User: The target is a DUF397 domain-containing protein from Pseudonocardiaceae: MALQHDYLPAEAFADATWQKATASQPNQSCVEFAKIGRVIGVRDSKLGPDSPILQFTEHEIAAMLTGAKDGEFDHLA

The starting antibody Fv, numbered sequentially along each chain, is: VH: EVQLLESGGGLVQPGGSLRLSCAASGFTFSTFSMNWVRQAPGKGLEWVSSIRAEDGKTYYADSLKGRFTISRDNSKNTLYLQMNSLRAEDTAVYYCARVDNSALDIWGQGTLVTVSS VL: QSVLTQPPSASGTPGQRVTISCTGTSSNTEYELYVSWYQQLPGTAPKLLIYGDDLRASGVPNRFSGSKSGTSASLAISGLRSEDFADYYCGTRDLKRKARVFGGGTRLEIK

In silico complex, binder last:
């Protein structure tokens, strides 16, 4: 059974620091990440402040990063 | 290293104006929301104002009654506080602070504003 | 409006554990985000100790810990040392009013 965390209200991300990969140019078409407490938000830079924010645990993001480093998602790009 | 350095404080008469500056270095300034927090002599911390990184939206403590304006210039890595119609109760050390993880994680050393006849 | 209440002072002796409380009003705690704790040594700027209720900022010794239960947050300092003489502030965001709020501060004295 996967652990659940309480979802933060959207306003909690209002002053978040959004980060994107260095390979994303000033062009702003990127996946962006921010952290509030132990919750990681993920969004589409093209939508800016109006973007829906998907929320994940630290553990979920760590697993995704491991898979990415192992090339598990390379076929999607 | 990550630093914030305030300047522009000084002695000013009631009714006067000052502009405070906060020079940022060692991080990507444009991605961080920024705040001003003040502390009157012998008193606690009081939030003054914030500006959001994403859209530049600004917020102020109700006690300021529209007398202060926060702004930023990302090309100069600098945060500003324009203070107008200064009063004796505005006498304080003014700190700039960076937001990360909903907290104020980096603070400057502060700059003293004294409002006195 | 959110109001954070701290005792104005606390004290302990070297090696002891002390706890500093920070209590919000019940009407506003449902909309407040995480609690943070700040240390202000005499004559210096505040420094972040704890964010996200219980997460230590980088470089903060593990003898500093935070917790929160209901409307009350606590900063615990174990193994008290003379260098812990400071003012301690809790802080949070009032998401409804889009403001930041600090407690009144607690002066910790080491006897």
């Amino acid at each position: 059974m996967a652990l659940q965390h309480d979802y933060l209200p959207a306003e909690a991300f209002a002053d978040a620091t959004w980060q994107k990969a260095t390979a994303s140019q000033p062009n702003q078409s990127c996946v962006e990440f921010a952290k509030i407490g132990r919750v990681i938000g993920v969004r589409d830079s093209k939508l800016g402040p109006d973007s829906p924010i998907l929320q994940f645990t630290e553990h979920e993001i760590a697993a995704m990063l491991t898979g990415a480093k192992d090339g598990e998602f390379d076929h999607l790009a | 290293e990550v630093q914030l350095l305030e300047s522009g404080g000084g002695l000013v008469q009631p009714g006067g104006s000052l502009r405070l500056s906060c020079a940022a270095s060692g991080f990507t300034f444009s991605t961080f929301s920024m705040n001003w927090v003040r502390q009157a002599p012998g008193k606690g911390l009081e939030w003054v104002s914030s500006i959001r990184a994403e859209d530049g939206k600004t917020y102020y403590a109700d006690s300021l009654k529209g007398r202060f304006t926060i702004s930023r210039d990302n090309s100069k890595n600098t945060l500003y506080l324009q203070m107008n119609s200064l009063r004796a109760e505005d006498t304080a050390v003014y700190y700039c602070a960076r937001v990360d993880n909903s907290a104020l994680d980096i603070w400057g050393q502060g700059t003293l504003v004294t409002v006195s006849s | 409006q959110s109001v954070l209440t701290q005792p104005p002072s606390a004290s302990g002796t070297p090696g002891q554990r002390v706890t500093i409380s920070c209590t919000g009003t019940s009407s506003n705690t449902e909309y407040e985000l995480y609690v943070s704790w700040y240390q202000q040594l005499p004559g210096t700027a505040p420094k972040l100790l704890i964010y996200g209720d219980d997460l230590r900022a980088s470089g903060v010794p593990n003898r500093f810990s935070g917790s929160k239960s209901g409307t009350s947050a606590s900063l615990a300092i174990s193994g008290l040392r003379s260098e812990d003489f400071a003012d301690y502030y809790c802080g949070t965001r009032d998401l409804k009013r889009k403001a930041r709020v600090f407690g009144g501060g607690t002066r910790l004295e080491i006897k």

Reply: All structures and binding outcomes here are computed predictions, not measurements.

User: Light Arg93 in CDR-L3 forms a salt bridge with target Asp15 and hydrogen-bonds to target Ala12's backbone. Suppose we swap Arg93 to Asp. Does the antibody become a poorer binder?

Reply: Yes, a poorer one is predicted. Asp93 has no stable contact, and heavy Val99 and Ser102 lose theirs. A negative charge probably repels Asp15.

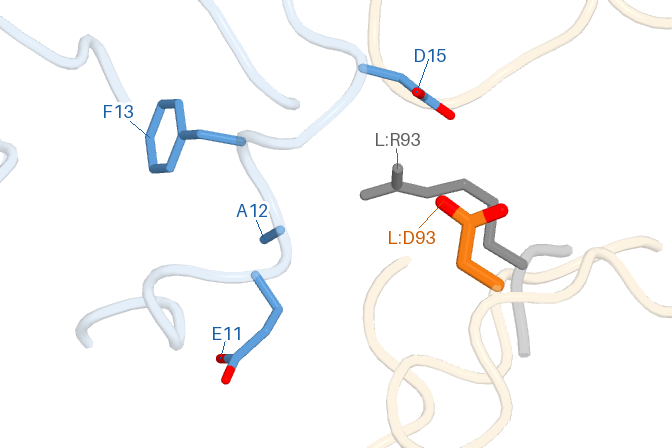
Light Arg93 (gray) to Asp (orange), with target Ala12 and Asp15 (blue). In every panel, a dashed line is a polar contact in that particular model; the text counts only contacts that most of the models share.

User: Light Arg100 also pairs with target Asp15. Does Arg100 to Gly reduce affinity?

Reply: Yes, predicted affinity decreases. The salt bridge disappears, light Arg93 loses its hydrogen bond, and light Leu33 shifts from target Ala12 to Pro9. Asp15 seems to favor having both arginines nearby.

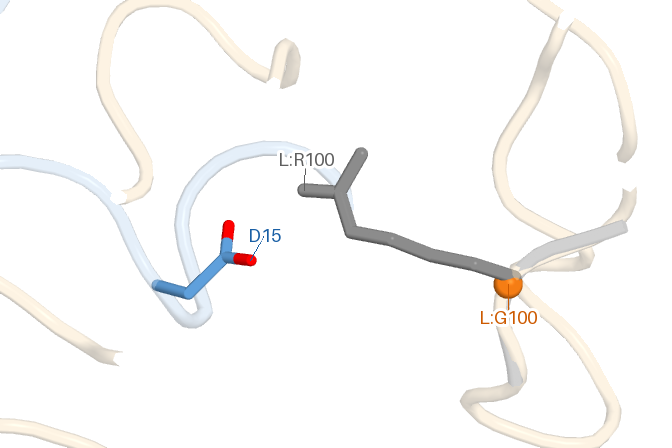
Light Arg100 to Gly, with target Asp15.

User: Predict which way affinity shifts with light Arg93 to Ala, shortening the side chain that meets target Ala12 and Asp15.

Reply: Downward; modelled affinity drops. Ala93 makes no lasting contact, light Arg100 loses its salt bridge, and light Leu33 and heavy Val99 disengage. Since alanine is neutral, losing arginine appears costly even without repulsion.

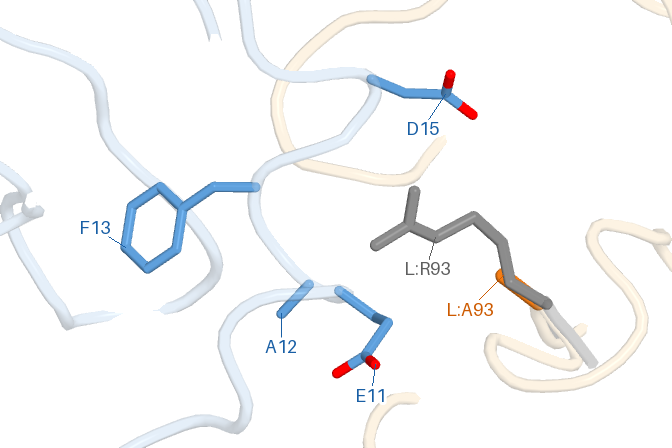
Light Arg93 to Ala, with target Ala12 and Asp15.

User: Heavy Ser33 in CDR-H1 rests against target Asp15. Would Ser33 to Pro make a poorer binder?

Reply: Yes, the prediction is a poorer one. Proline still touches Asp15, but heavy Ser102 leaves target Ile36. The rigid ring may disturb how the loops sit.

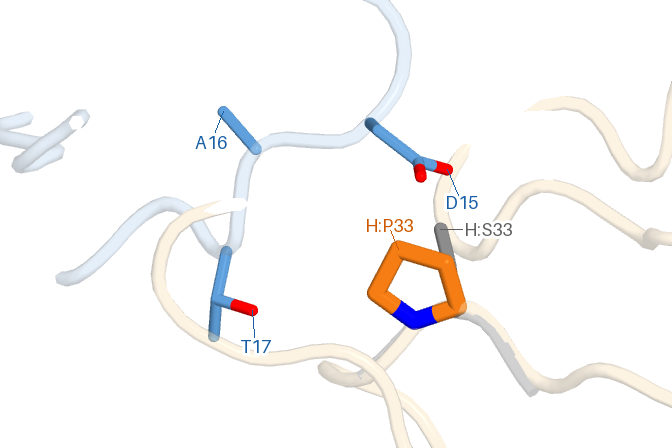
Heavy Ser33 to Pro, with target Asp15, Ala16 and Thr17.

User: Light Leu95 in CDR-L3 lies against target Glu11 and Ala12, in a helix. Does Leu95 to Thr reduce affinity?

Reply: No, computed affinity seems steady. Threonine touches only Glu11, suggesting this position's Ala12 contact is dispensable. The swap isn't kept, so the starting design remains the baseline.

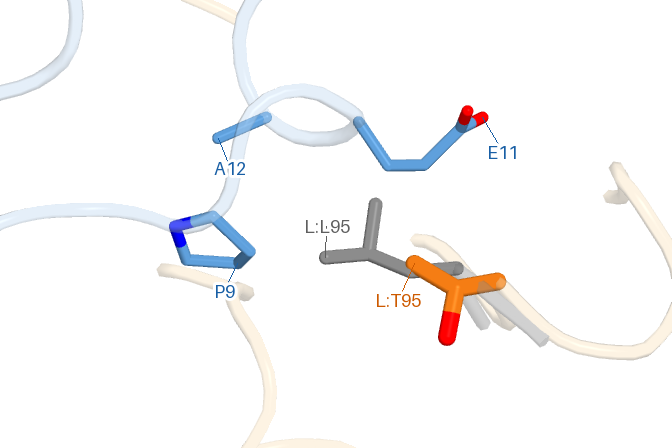
Light Leu95 to Thr, with target Glu11 and Ala12.

User: Which way does light Arg93 to Gly shift affinity, with the side chain facing target Ala12 and Asp15 removed entirely?

Reply: Downward; affinity is expected to drop. Glycine holds no contact, light Arg100 again loses Asp15, and heavy Ser102 loses target Ile36. Arg93 may help seat its neighbors as well as supplying charge.

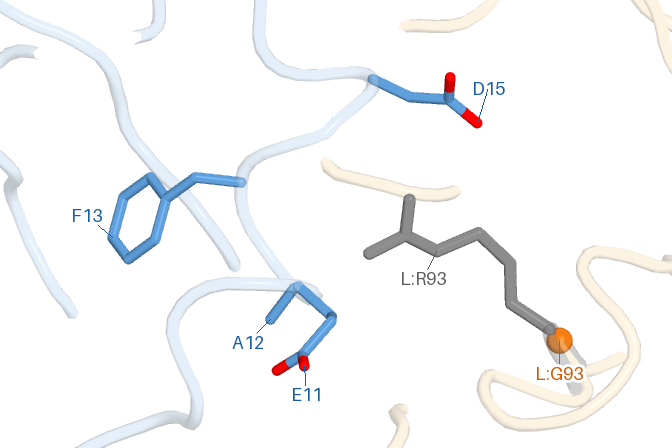
Light Arg93 to Gly, with target Ala12 and Asp15.

User: Suppose we swap heavy Ser33 to Arg, where serine touches target Asp15. Is this a poorer binder?

Reply: Yes, a far poorer one is predicted. The complex has no reliable modelled arrangement, so new contacts can't be described. Arginine may be too bulky here, despite complementing Asp15's charge.

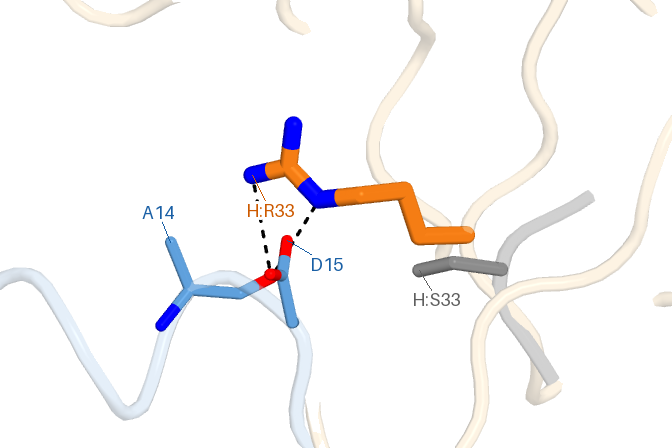
Heavy Ser33 to Arg, with target Ala14 and Asp15.

User: Does light Leu95 to Arg, at the contact with target Glu11 and Ala12, reduce affinity?

Reply: Yes, computed affinity decreases. Arginine forms a salt bridge with Glu11 and reaches target Pro9, but leaves Ala12. Light Arg93 loses its hydrogen bond and heavy Ser102 its contact, which may outweigh the new charge pair.

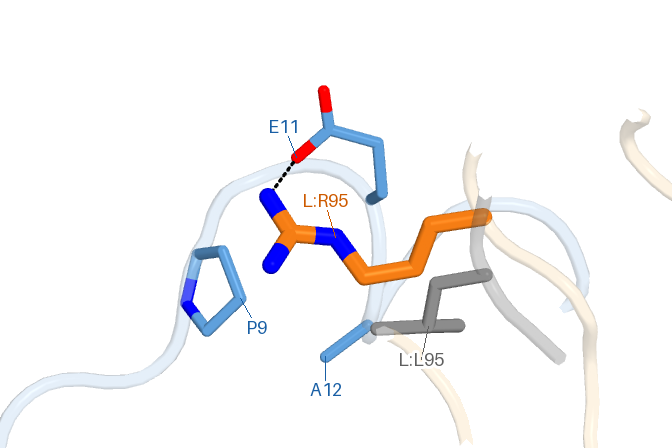
Light Leu95 to Arg, with target Pro9, Glu11 and Ala12.

User: Heavy Phe32 in CDR-H1 leans on target Thr17. Predict the direction for Phe32 to Trp.

Reply: Neither direction; predicted affinity is about unchanged. Tryptophan keeps the contact, and heavy Thr31's backbone gains a hydrogen bond to Thr17. There seems to be room for the larger ring but little reward, and Phe32 stays.

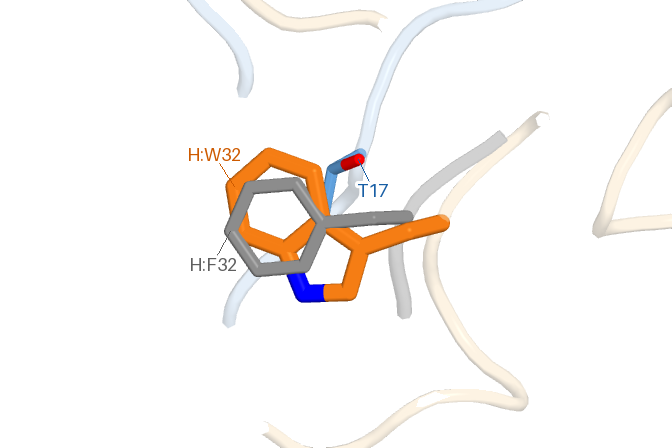
Heavy Phe32 to Trp, with target Thr17.

User: Suppose the step is light Leu95 to Phe, again beside target Glu11 and Ala12. Would binding be poorer?

Reply: Yes, it is modelled as poorer. The ring keeps both contacts and adds target Pro9, while light Leu33 loses Ala12. Like arginine, and unlike threonine, it may crowd the neighboring interactions.

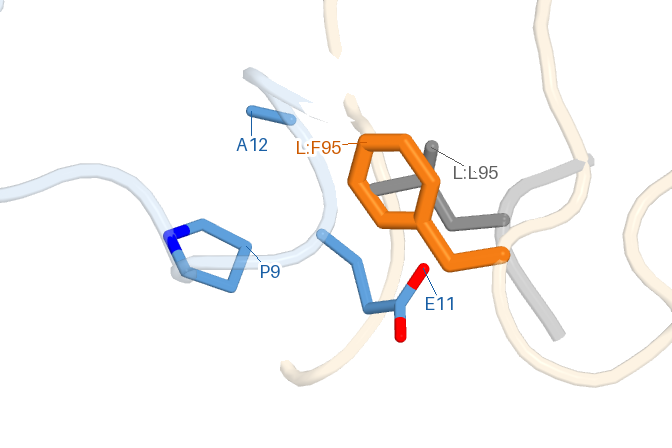
Light Leu95 to Phe, with target Pro9, Glu11 and Ala12.

User: Does heavy Phe32 to Leu, replacing the ring against target Thr17, reduce affinity?

Reply: Yes, expected affinity decreases. Leucine still meets Thr17, and the contacts don't explain the decline.

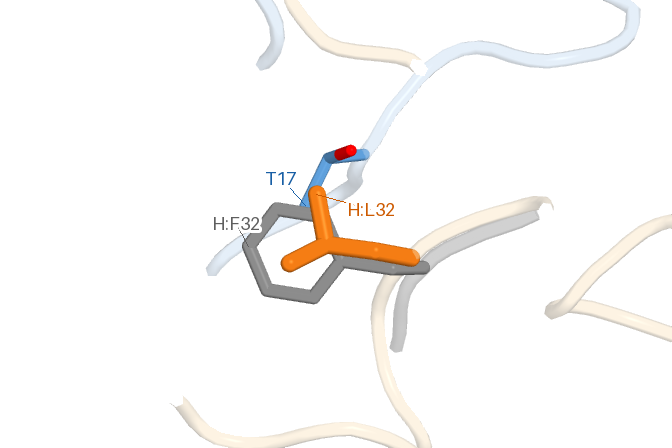
Heavy Phe32 to Leu, with target Thr17.

User: Light Asp54 in CDR-L2 forms a salt bridge with target Arg38. Which way does Asp54 to Phe move affinity?

Reply: Downward, by prediction. Phenylalanine lies against Arg38, and heavy Ser102 loses target Ile36. Packing apparently cannot replace the attraction between opposite charges here.

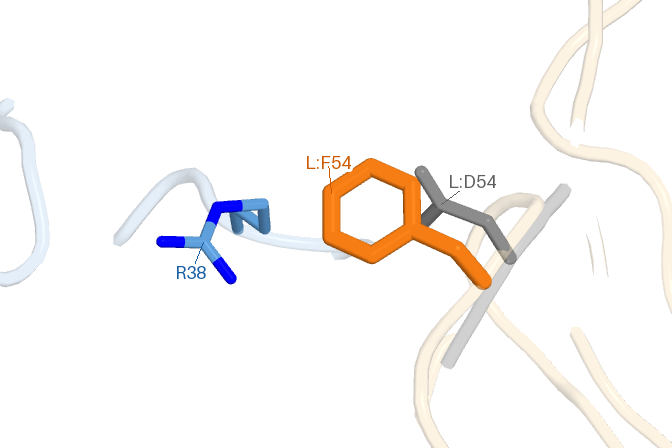
Light Asp54 to Phe, with target Arg38.

User: Suppose we swap heavy Phe32 to Ile at the target Thr17 contact. Does that make a poorer binder?

Reply: No, it is predicted to be about as good as before. Isoleucine also touches Thr17, so a ring seems unnecessary, though the contacts don't show why leucine fares worse. The baseline stays unchanged.

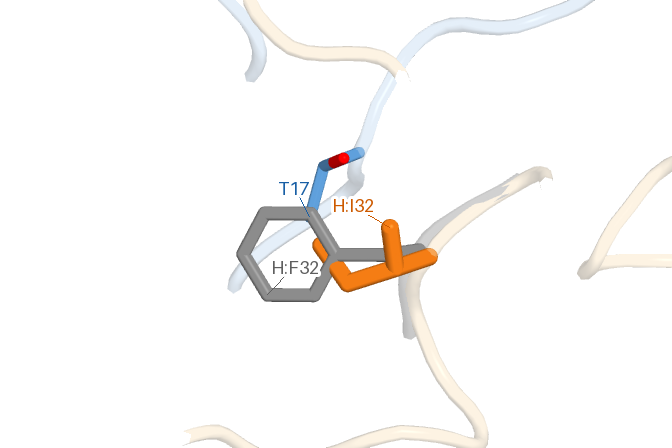
Heavy Phe32 to Ile, with target Thr17.

User: Light Leu55 in CDR-L2 sits against target loop residues Gly37 and Arg38. Does Leu55 to Ile reduce affinity?

Reply: No, predicted affinity increases. Isoleucine touches the same residues, so the contacts offer no explanation, but branching nearer the backbone may fit this loop better. The swap joins the baseline.

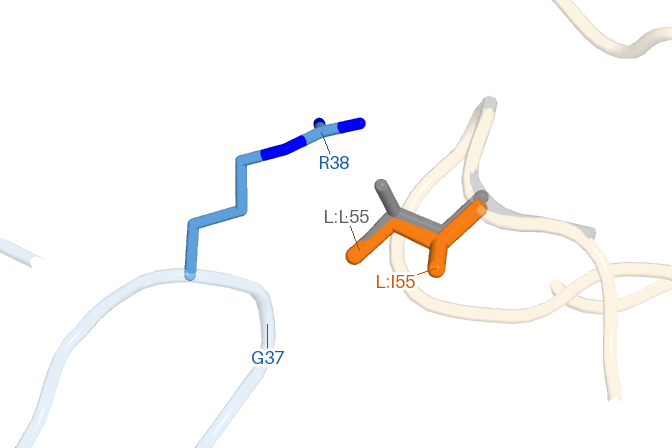
Light Leu55 to Ile, with target Gly37 and Arg38.

User: Heavy Arg52 in CDR-H2 touches target Ala14. Predict how Arg52 to Tyr shifts affinity from that baseline.

Reply: Upward; modelled affinity rises. Tyrosine covers target Ala14 and Asp15, heavy Ser33 gains a hydrogen bond to Asp15's backbone, and heavy Glu54 moves from target Pro49 to Trp18. The arginine has no salt bridge to give up, and a flat ring probably packs better here. This swap is kept too.

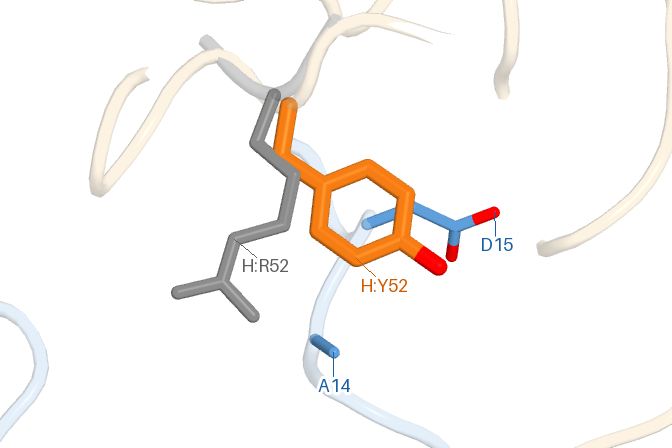
Heavy Arg52 to Tyr, with target Ala14 and Asp15.

User: Heavy Glu54, also in CDR-H2, now touches target Trp18 and pairs with target Arg43. Would Glu54 to Asp make a poorer binder?

Reply: No, a better one is predicted. Aspartate keeps the salt bridge and the Trp18 contact, and both it and heavy Asp55 now meet target Pro49. The shorter side chain may let the loop settle closer with the same charge. It enters the baseline.

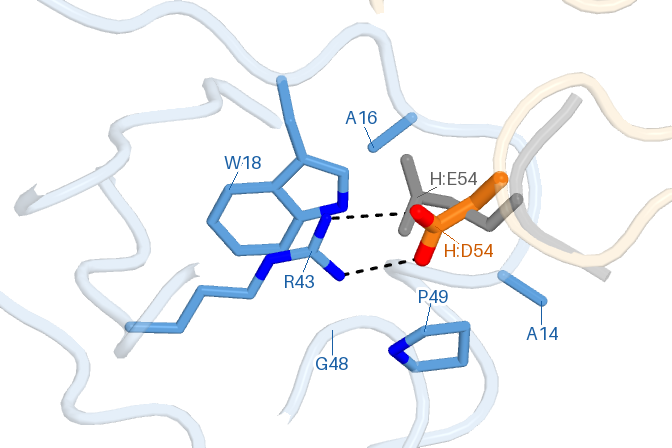
Heavy Glu54 to Asp, with target Trp18, Arg43 and Pro49.

User: Which design is best overall?

Reply: The one combining light Leu55 to Ile, heavy Arg52 to Tyr and heavy Glu54 to Asp. It is predicted to bind far better than the start, with a confidently modelled interface.

Its sequence is: VH: EVQLLESGGGLVQPGGSLRLSCAASGFTFSTFSMNWVRQAPGKGLEWVSSIYADDGKTYYADSLKGRFTISRDNSKNTLYLQMNSLRAEDTAVYYCARVDNSALDIWGQGTLVTVSS VL: QSVLTQPPSASGTPGQRVTISCTGTSSNTEYELYVSWYQQLPGTAPKLLIYGDDIRASGVPNRFSGSKSGTSASLAISGLRSEDFADYYCGTRDLKRKARVFGGGTRLEIK

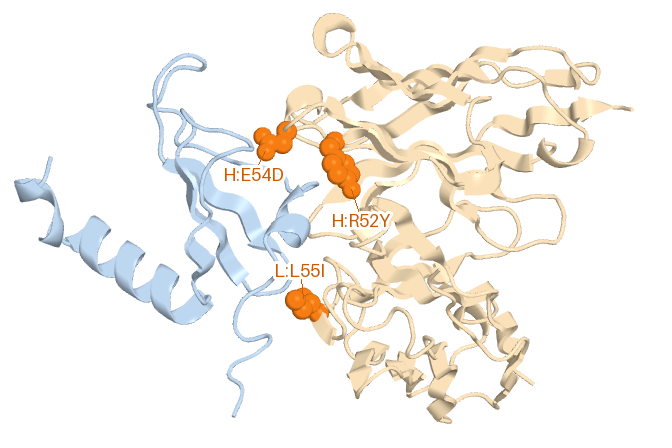
The final complex, with the target pale blue, the antibody pale orange and the swapped side chains as orange spheres.

User: What does this target want from a binder?

Reply: The predictions favor matched charges at three places: light Arg93 and Arg100 for target Asp15, light Asp54 for target Arg38, and an acid at heavy 54, preferably aspartate, for target Arg43.

Around these, they favor close packing: heavy Tyr52 over target Ala14 and Asp15, small heavy Ser33 at Asp15's backbone, and light Ile55 against target Gly37 and Arg38. Light 95 accepts leucine or threonine beside target Glu11, while heavy 32 accepts phenylalanine, tryptophan or isoleucine against target Thr17.

They disfavor removing those salt bridges, arginine or phenylalanine at light 95, leucine at heavy 32, and proline or especially arginine at heavy 33. An added contact, even between opposite charges, is not expected to help if it displaces its neighbors.